Side-chain substitutions in a nanobody designed against a DUF2442 protein

The target was a DUF2442 domain-containing protein from Selenomonas ruminantium: MSELIPSVVQAVSGEDYIVYAYLNDGTIRRKDMAPIVLGALPGSVFAKLADKNIFYNTLTVMNETVAWDINGDRNPRKCIDIDPYSVYEWEIVKDPLENEK

The starting binder was a 122-residue nanobody: QVQLVESGGGLVQPGGSLRLSCAASGFTSIPDLMGWYRQAPGKQRELVARFFSNGYTYYADSVKGRFTISGDNAKNTVYLQMNSLKPEDTAVYYCNALVTDRGVPPRLYAYWGQGTQVTVSS

The two are predicted to dock like this:
Amino acid sequence: MSELIPSVVQAVSGEDYIVYAYLNDGTIRRKDMAPIVLGALPGSVFAKLADKNIFYNTLTVMNETVAWDINGDRNPRKCIDIDPYSVYEWEIVKDPLENEK
Amino acid sequence: QVQLVESGGGLVQPGGSLRLSCAASGFTSIPDLMGWYRQAPGKQRELVARFFSNGYTYYADSVKGRFTISGDNAKNTVYLQMNSLKPEDTAVYYCNALVTDRGVPPRLYAYWGQGTQVTVSS
């Protein structure tokens, strides 16, 4: 485990623009990405994620953090990723597995 | 159509070993993670181990060094090798899986098996 911050080991999307990140310290973090994605200026890389098909289908882990592999090539220099320190500050939540439907 | 079927539970003496298996069927994609929880009578259900689709694993402190989770993503199967078993490991062990349905809107689905009993007693 990193002394600075834990790394992200899995990212899954919830409904709309919700992301859950599983960190290697066992915690689960949640972020509503809508303000960032829908509020992004034209030309911003985050503006591309406003398309829910792109947001959902390219979400992954790259660079040990939450990322979108929008080009499908797994190139760590071409993905959209979130600063790991930002992910570490996301709200800690209960595992979605424990939310019965 | 989705089913999780646990096997491998039983009665074992302290210090013994058991291997649990969880076979998943009916999934159209690899689960984002699979894992094991356990629940002893009168206690809350607790996390034991997670196996993520990228192969990373996580263990609860109470089982680190004694239990090993492993998986085969091609078969959607996860295993729990339990060594150096103690009476406090006695519980019903539940397999689980979290799956992203990539529809519109996308949805997270949680699946749980029926559980398999593990009893550690002299």
């Amino acid at each position: 485990m990193s002394e600075l911050i834990p790394s992200v080991v899995q990212a899954v999307s919830g409904e709309d623009y919700i992301v859950y990140a599983y960190l290697n310290d066992g915690t689960i973090r949640r972020k509503d990405m809508a303000p960032i994605v829908l509020g992004a200026l034209p030309g911003s890389v985050f503006a591309k994620l406003a398309d829910k098909n792109i947001f959902y289908n390219t979400l992954t882990v790259m660079n040990e953090t939450v990322a979108w592999d929008i080009n499908g090539d797994r190139n760590p220099r071409k993905c959209i990723d979130i600063d790991p320190y930002s992910v570490y500050e996301w709200e800690i939540v209960k595992d979605p597995l424990e939310n019965e439907k | 159509q989705v089913q999780l079927v646990e096997s491998g539970g039983g009665l074992v003496q302290p210090g013994g070993s058991l291997r649990l298996s969880c076979a998943a069927s009916g999934f159209t994609s690899i689960p984002d993670l699979m894992g094991w929880y356990r629940q002893a009578p009168g206690k809350q259900r607790e996390l034991v181990a997670r196996f993520f689709s990228n192969g990373y694993t996580y263990y609860a402190d109470s089982v680190k060094g004694r239990f090993t989770i492993s998986g085969d993503n091609a078969k959607n199967t996860v295993y729990l090798q339990m060594n150096s078993l103690k009476p406090e490991d006695t519980a019903v062990y539940y397999c689980n899986a979290l799956v992203t349905d990539r529809g519109v809107p996308p949805r997270l689905y949680a699946y749980w098996g029926q559980g398999t009993q593990v009893t550690v007693s002299s």

The site comprised target strand residues between Val9 and Ile28, helical Tyr56 and Asn57, and the C-terminal stretch from Asp95 to Lys101. All structures and binding outcomes were computational predictions, not measurements. Numbering runs sequentially along each chain rather than by an antibody scheme, and residues belong to the binder unless assigned to the target. Each variant was built on the best design so far, called the template.

In Asp32→Pro + Tyr58→Phe, the original CDR1 aspartate contacted target Gln10 and Val12, and the CDR2 tyrosine lay against target Asp25 and Gly26. This form was predicted to perform better than the starting design and became the template. Pro32 kept the backbone hydrogen bond to target Gln10 and added packing there, while Phe58 retained the tyrosine's contacts. Proline may have stiffened the loop, although neither substitution was tested alone.

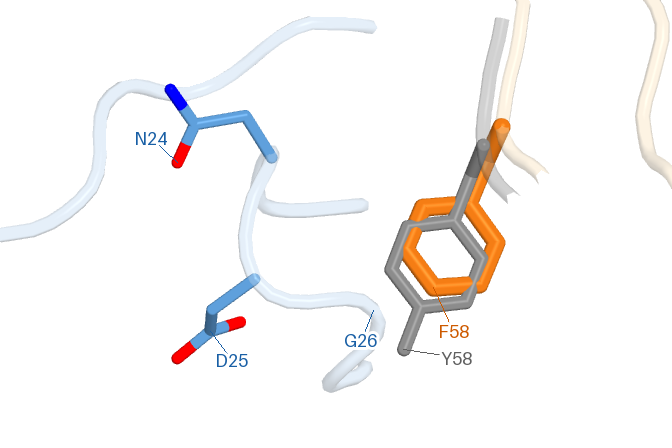
Tyr58→Phe beside target Asn24, Asp25 and Gly26, with the old side chain gray, the new one orange and target residues blue. Throughout, dashed lines are the polar contacts of just the one model drawn; the text goes by what most predictions agree on, which may be fewer bonds.

Tyr56→Ala + Pro106→Trp replaced a CDR2 ring resting on target Val9 and a CDR3 proline resting on target Tyr56. Predicted recognition was about equal to that of the template, which was retained. Ala56 still touched target Val9, suggesting that the ring was dispensable, and Trp106 additionally reached target Glu15.

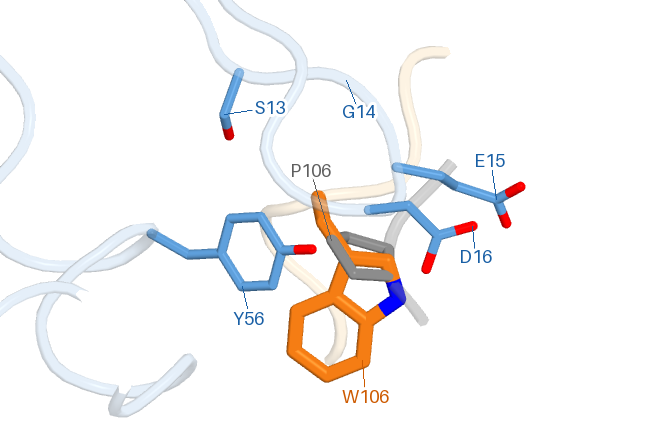
Pro106→Trp beside target Glu15 and Tyr56.

Leu33→Gln + Arg50→Pro altered a leucine touching target Tyr22 and Leu97 and an arginine that contacted target Tyr22, Gly26 and Ile28 and formed a salt bridge with target Asp95. Computed binding showed a large loss. The nanobody adopted a different pose, with Pro50 against target Pro35. Lost hydrophobic packing, lost charge pairing or backbone strain from proline could each have contributed.

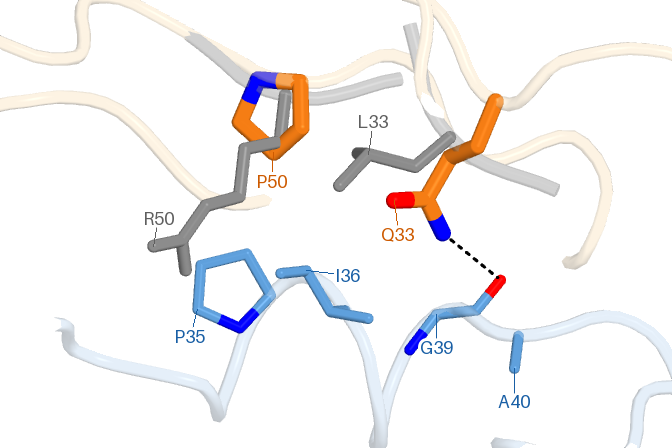
Leu33→Gln + Arg50→Pro near target Pro35 and Ile36, with the template overlaid on the variant's pose.

Pro32→Thr + Asn54→Ser + Leu108→Gln changed the proline on target Gln10 and Val12, an asparagine bonded to the backbone of target Val9, and a leucine seated among target Val12, Ser13, Gly14, Tyr20 and Pro96. Grafting these onto the template greatly loosened its predicted grip. Thr32 and Ser54 lacked their predecessors' hydrogen bonds. Gln108 bonded to target Ser13 but left target Tyr20 and Pro96, a surface probably ill suited to a polar amide.

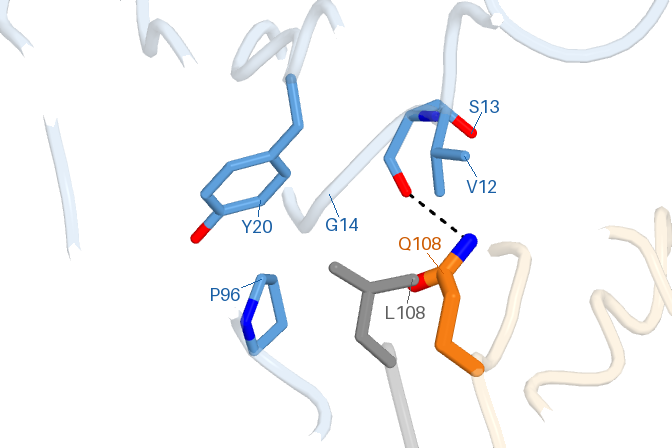
Leu108→Gln among target Val12, Ser13, Tyr20 and Pro96.

Thr100→Gln + Val104→Thr + Pro106→Trp lay in CDR3, where the threonine grazed target Ser13, the valine had no lasting contact and the proline met target Tyr56. This form was predicted to outperform the template and replaced it. Gln100 packed against target Val12 and hydrogen-bonded to target Ser13, Trp106 made a backbone bond with target Glu15, and Thr104 remained free. Better anchoring along this target strand was a plausible cause of the joint gain.

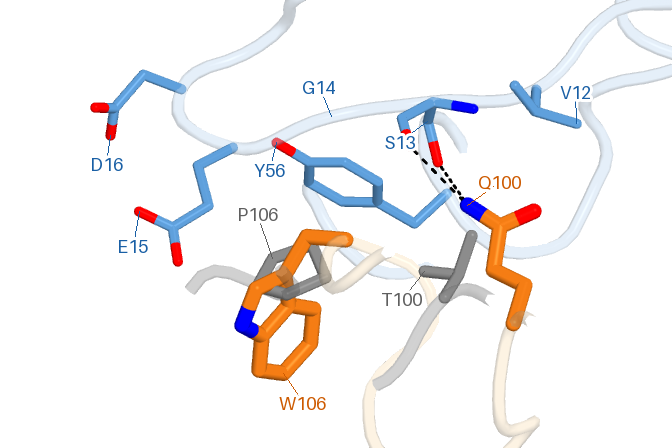
Thr100→Gln + Pro106→Trp beside target Val12, Ser13, Glu15 and Tyr56.

Ser53→Phe + Asn96→Tyr + Leu108→Asp replaced a serine hydrogen-bonded to target Gln10, an asparagine against target Leu97 and the leucine on target Val12, Tyr20 and Pro96. Modelled recognition was far poorer than in the template. The pose shifted and Phe53 found no stable partner, though Tyr96 stayed on target Leu97. Asp108 bonded to target Ser13 and Tyr56, but these polar contacts apparently could not offset the losses.

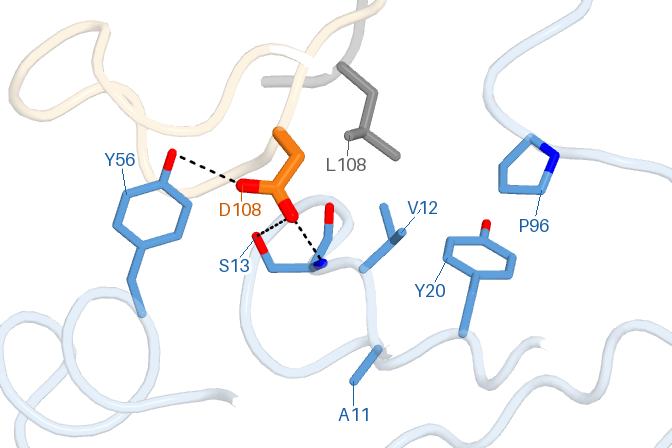
Leu108→Asp among target Val12, Ser13, Tyr20 and Tyr56.

In Arg50→Lys + Trp106→Asn, the arginine had engaged target Tyr22, Gly26 and Asp95, and the tryptophan target Glu15 and Tyr56. The result was a gain in predicted binding, and both substitutions were carried forward. Lys50 kept the salt bridge to target Asp95 and leaned on target Leu97, with which Tyr37 and Asn96 also gained contacts. Asn106 bonded to the backbone of target Gly14 and still touched target Tyr56. A closer fit around target Leu97 may have helped.

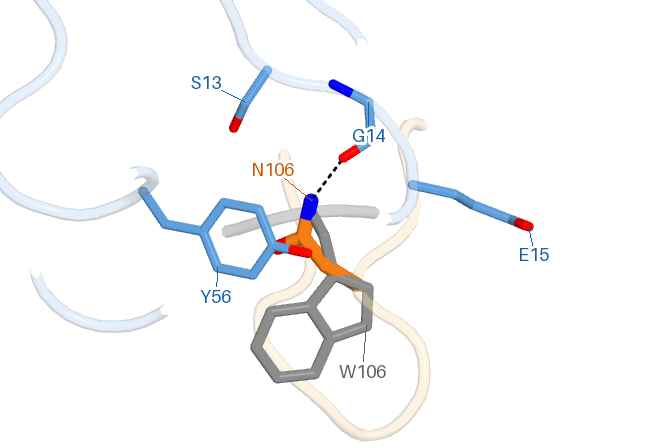
Trp106→Asn beside target Gly14, Glu15 and Tyr56.

Tyr56→His + Phe58→Tyr exchanged the rings lying on target Val9 and Asn24 and on target Asp25 and Gly26, respectively. The pair left the predicted grip essentially unchanged and was not adopted. His56 retained only target Val9, while Tyr58 kept the same partners, implying that its hydroxyl mattered little.

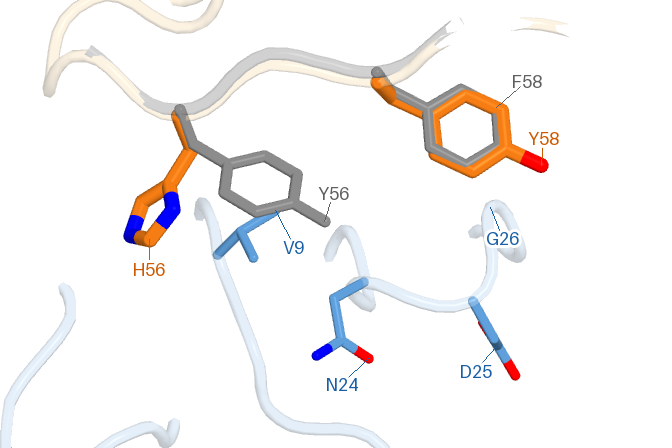
Tyr56→His + Phe58→Tyr beside target Val9, Asn24, Asp25 and Gly26.

Asn96→Arg + Arg107→His + Ala110→Leu involved an asparagine bonded to the backbone of target Leu97, an arginine paired with target Glu15 and an alanine against target Leu97 and Asn99. This form was predicted to perform far worse than the template. Arg96 and Leu110 added contacts, whereas His107 traded the salt bridge for a hydrogen bond and packing. Weaker charge pairing or crowding around target Leu97 may have been responsible.

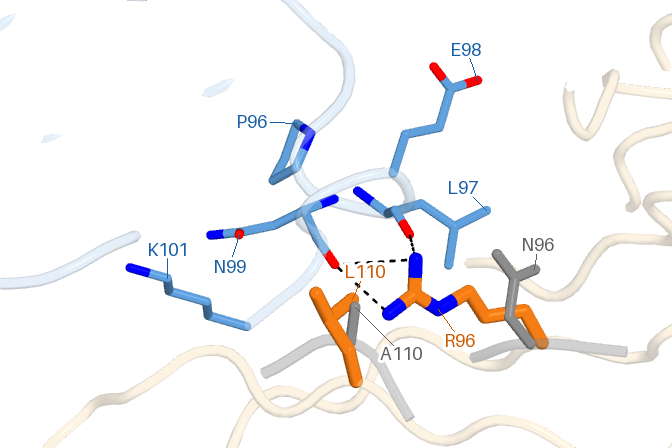
Asn96→Arg + Ala110→Leu beside target Pro96, Leu97 and Asn99.

In Tyr56→Phe + Ala97→Asp + Leu98→Ile, the tyrosine had touched target Val9 and Asn24, the alanine had grazed target Leu97, and the leucine had covered target Pro96 and Leu97. Predicted recognition was far poorer. No reliable pose emerged, so contacts could not explain the loss, although a charge at the probably inward-facing position 97 might have disturbed CDR3.

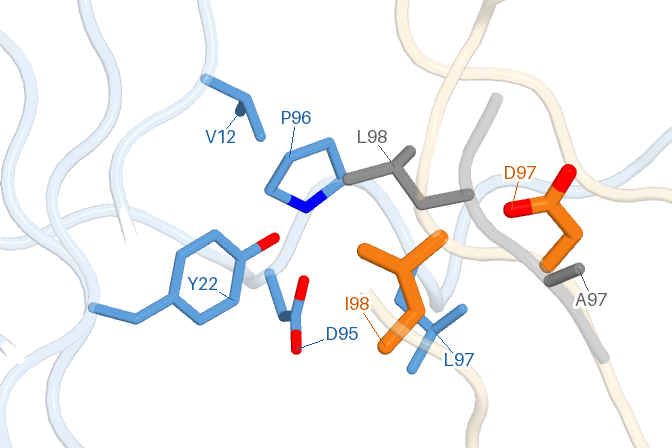
Ala97→Asp + Leu98→Ile, overlaid on the template's pose, near target Pro96 and Leu97.

Ser53→Thr + Ala97→Tyr changed the serine bonded to target Gln10 and the alanine at the edge of target Leu97. Computed binding fell far below the template's. Neither new residue made more than a glancing contact, and the hydrogen bond at position 53 disappeared. One or both positions may have lacked room for a larger side chain.

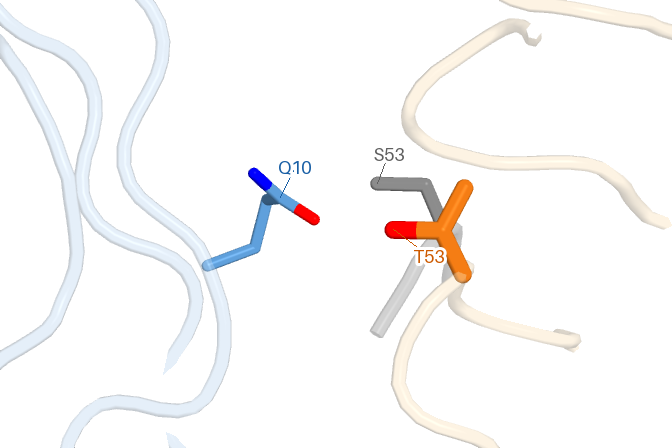
Ser53→Thr beside target Gln10.

Tyr56→Leu + Asn106→Leu replaced the ring on target Val9 and Asn24 and the amide contacting target Gly14 and Tyr56. Introducing both left the modelled grip about the same, and the template stood. Leu56 kept target Val9, while Leu106 packed against target Gly14 and Tyr56 without a hydrogen bond. Both positions appeared tolerant.

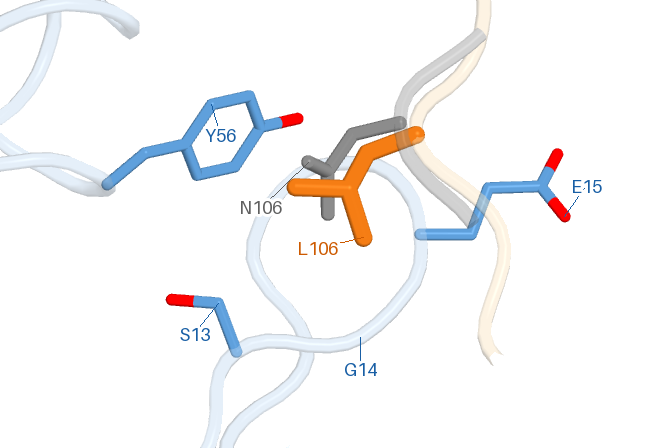
Asn106→Leu beside target Gly14 and Tyr56.

Phe52→Leu + Asn106→Ser altered a ring spanning target Val9, Gln10 and Tyr22, and the asparagine bonded to target Gly14. This form performed far worse in the prediction and could not be placed with confidence. Since position 106 had accepted varied residues, loss of the broad aromatic face was the likelier, though unproven, cause.

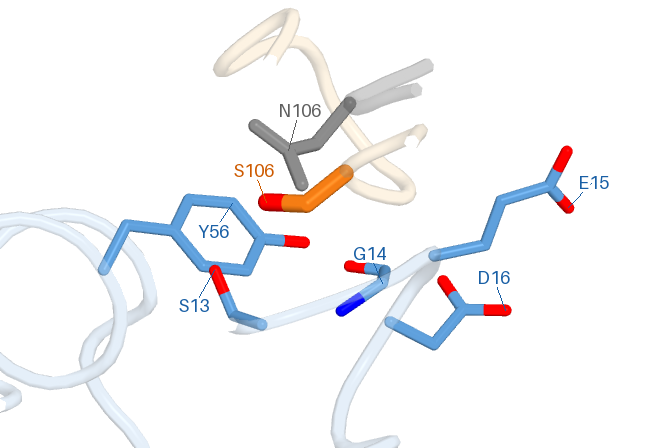
Asn106→Ser, overlaid on the template's pose, near target Gly14 and Tyr56.

Phe58→Glu + Ala97→Gly + Leu108→Phe changed the ring on target Asp25 and Gly26, the alanine near target Leu97 and the leucine among target Val12, Tyr20 and Pro96. Recognition was predicted to be far poorer, and the binding geometry was unresolved. Repulsion from target Asp25, a more flexible CDR3 base and excess bulk at position 108 were all possible reasons.

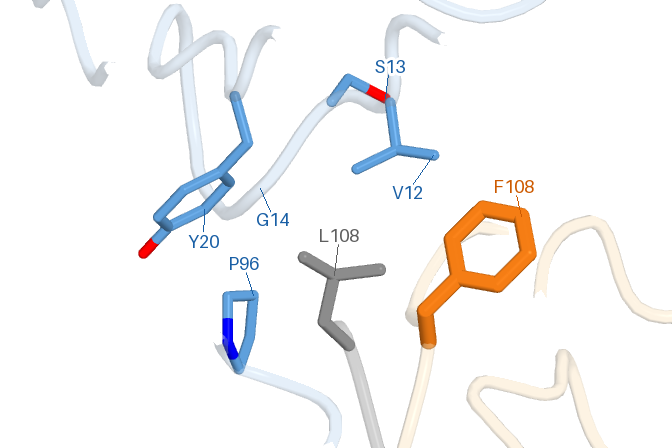
Leu108→Phe, overlaid on the template's pose, among target Val12, Tyr20 and Pro96.

In Asn96→Leu + Arg102→Gln, the asparagine had hydrogen-bonded to target Leu97, and the arginine to target Tyr56 and Asn57. The result was a loss in predicted binding. Leu96 preserved packing, but its side chain could not donate a hydrogen bond, and Gln102 kept only the bond to the backbone of target Tyr56. The missing polar contacts probably contributed.

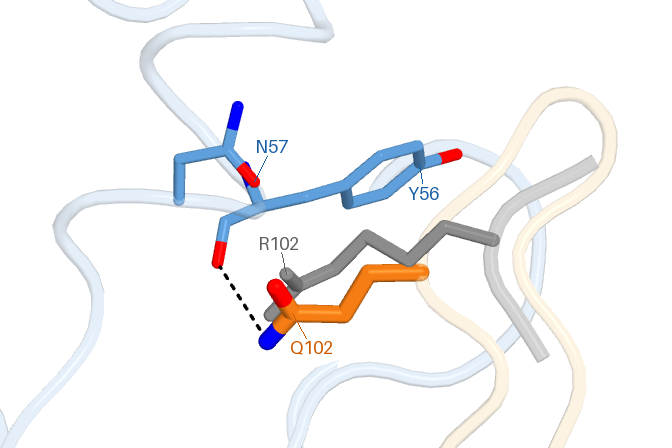
Arg102→Gln beside target Tyr56 and Asn57.

Gly35→Met + Ser53→Trp enlarged a glycine that scarcely met target Leu97 and the serine bonded to target Gln10. Grafting them onto the template sharply weakened its predicted grip. No dependable pose was obtained, so steric crowding remained a conjecture.

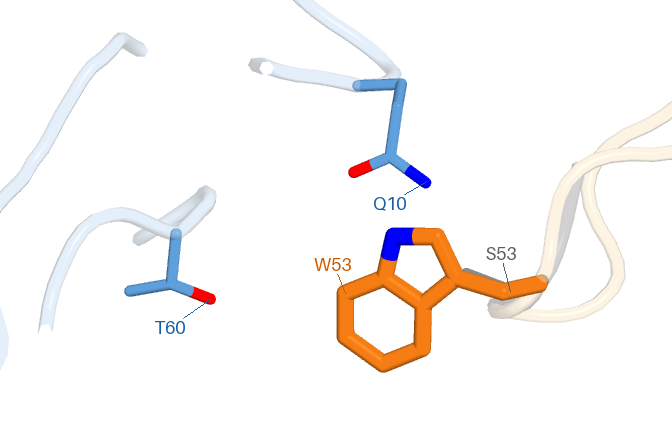
Ser53→Trp, overlaid on the template's pose, near target Gln10 and Thr60.

Leu108→Glu + Tyr111→Ile replaced the leucine on the target patch around Val12, Tyr20 and Pro96 and a tyrosine against target Lys101. This form was predicted to fare far worse than the template. Neither new residue held a steady contact, consistent with a carboxylate being costly to bury on a largely nonpolar patch, though the lost ring may also have mattered.

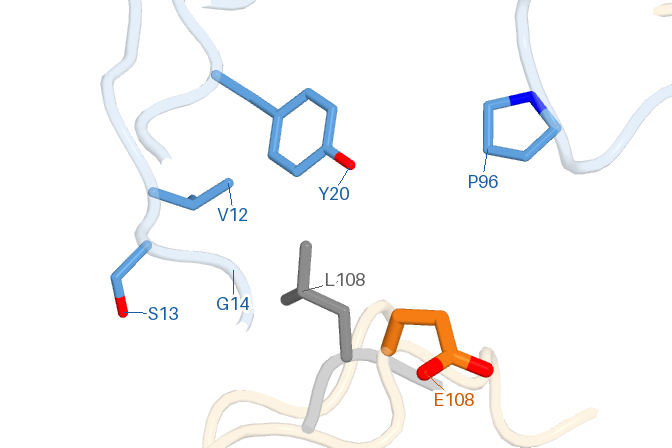
Leu108→Glu near target Val12, Tyr20 and Pro96.

Leu33→Lys + Arg102→His changed the leucine on target Tyr22 and Leu97 and the arginine bonded to target Tyr56 and Asn57. Computed recognition was far poorer. Lys33 formed a salt bridge with target Asp95 but left target Leu97, and His102 merely rested on target Tyr56. The new charge pair apparently did not repay the lost packing and hydrogen bonds.

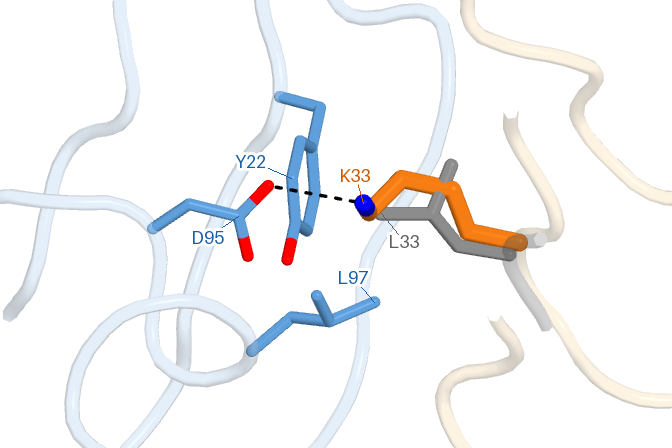
Leu33→Lys beside target Tyr22, Asp95 and Leu97.

The best design carried Asp32→Pro + Arg50→Lys + Tyr58→Phe + Thr100→Gln + Val104→Thr + Pro106→Asn, had a confidently modelled interface, and was predicted to bind far better than the starting nanobody: QVQLVESGGGLVQPGGSLRLSCAASGFTSIPPLMGWYRQAPGKQRELVAKFFSNGYTFYADSVKGRFTISGDNAKNTVYLQMNSLKPEDTAVYYCNALVQDRGTPNRLYAYWGQGTQVTVSS

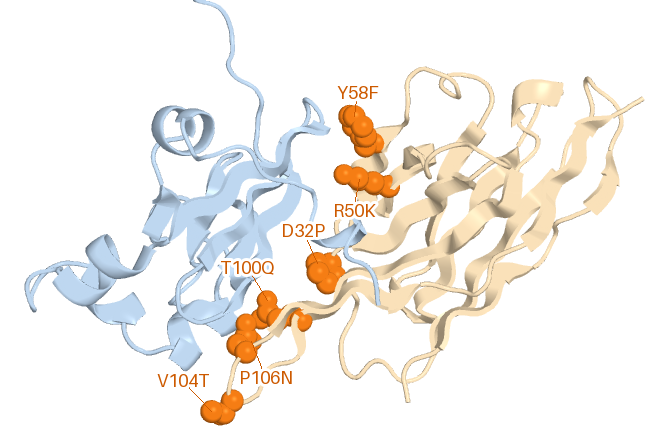
The final complex, with the target pale blue, the binder pale orange and side chains differing from the start as orange spheres.

Overall, the predictions favored hydrophobic packing bordered by specific polar contacts, although grouped substitutions left individual roles inferred. The packing came from Leu108 on target Val12, Tyr20 and Pro96, aromatic Phe52 on target Val9 and Tyr22, and Leu33 and Leu98 around target Leu97, supported by Pro32 and a ring at position 58. The favored polar contacts were Lys50 and Arg107 opposite target Asp95 and Glu15, small Ser53 at target Gln10, Asn96 at the backbone of target Leu97, Gln100 at target Ser13, and Arg102 at target Tyr56 and Asn57. Binder positions 56 and 106 accepted varied side chains. The predictions disfavored variants with polar or charged residues at 33 or 108, a ring at 108, added bulk at 53, or replacements of Phe52, Asn96 or Ala97, even when new contacts formed.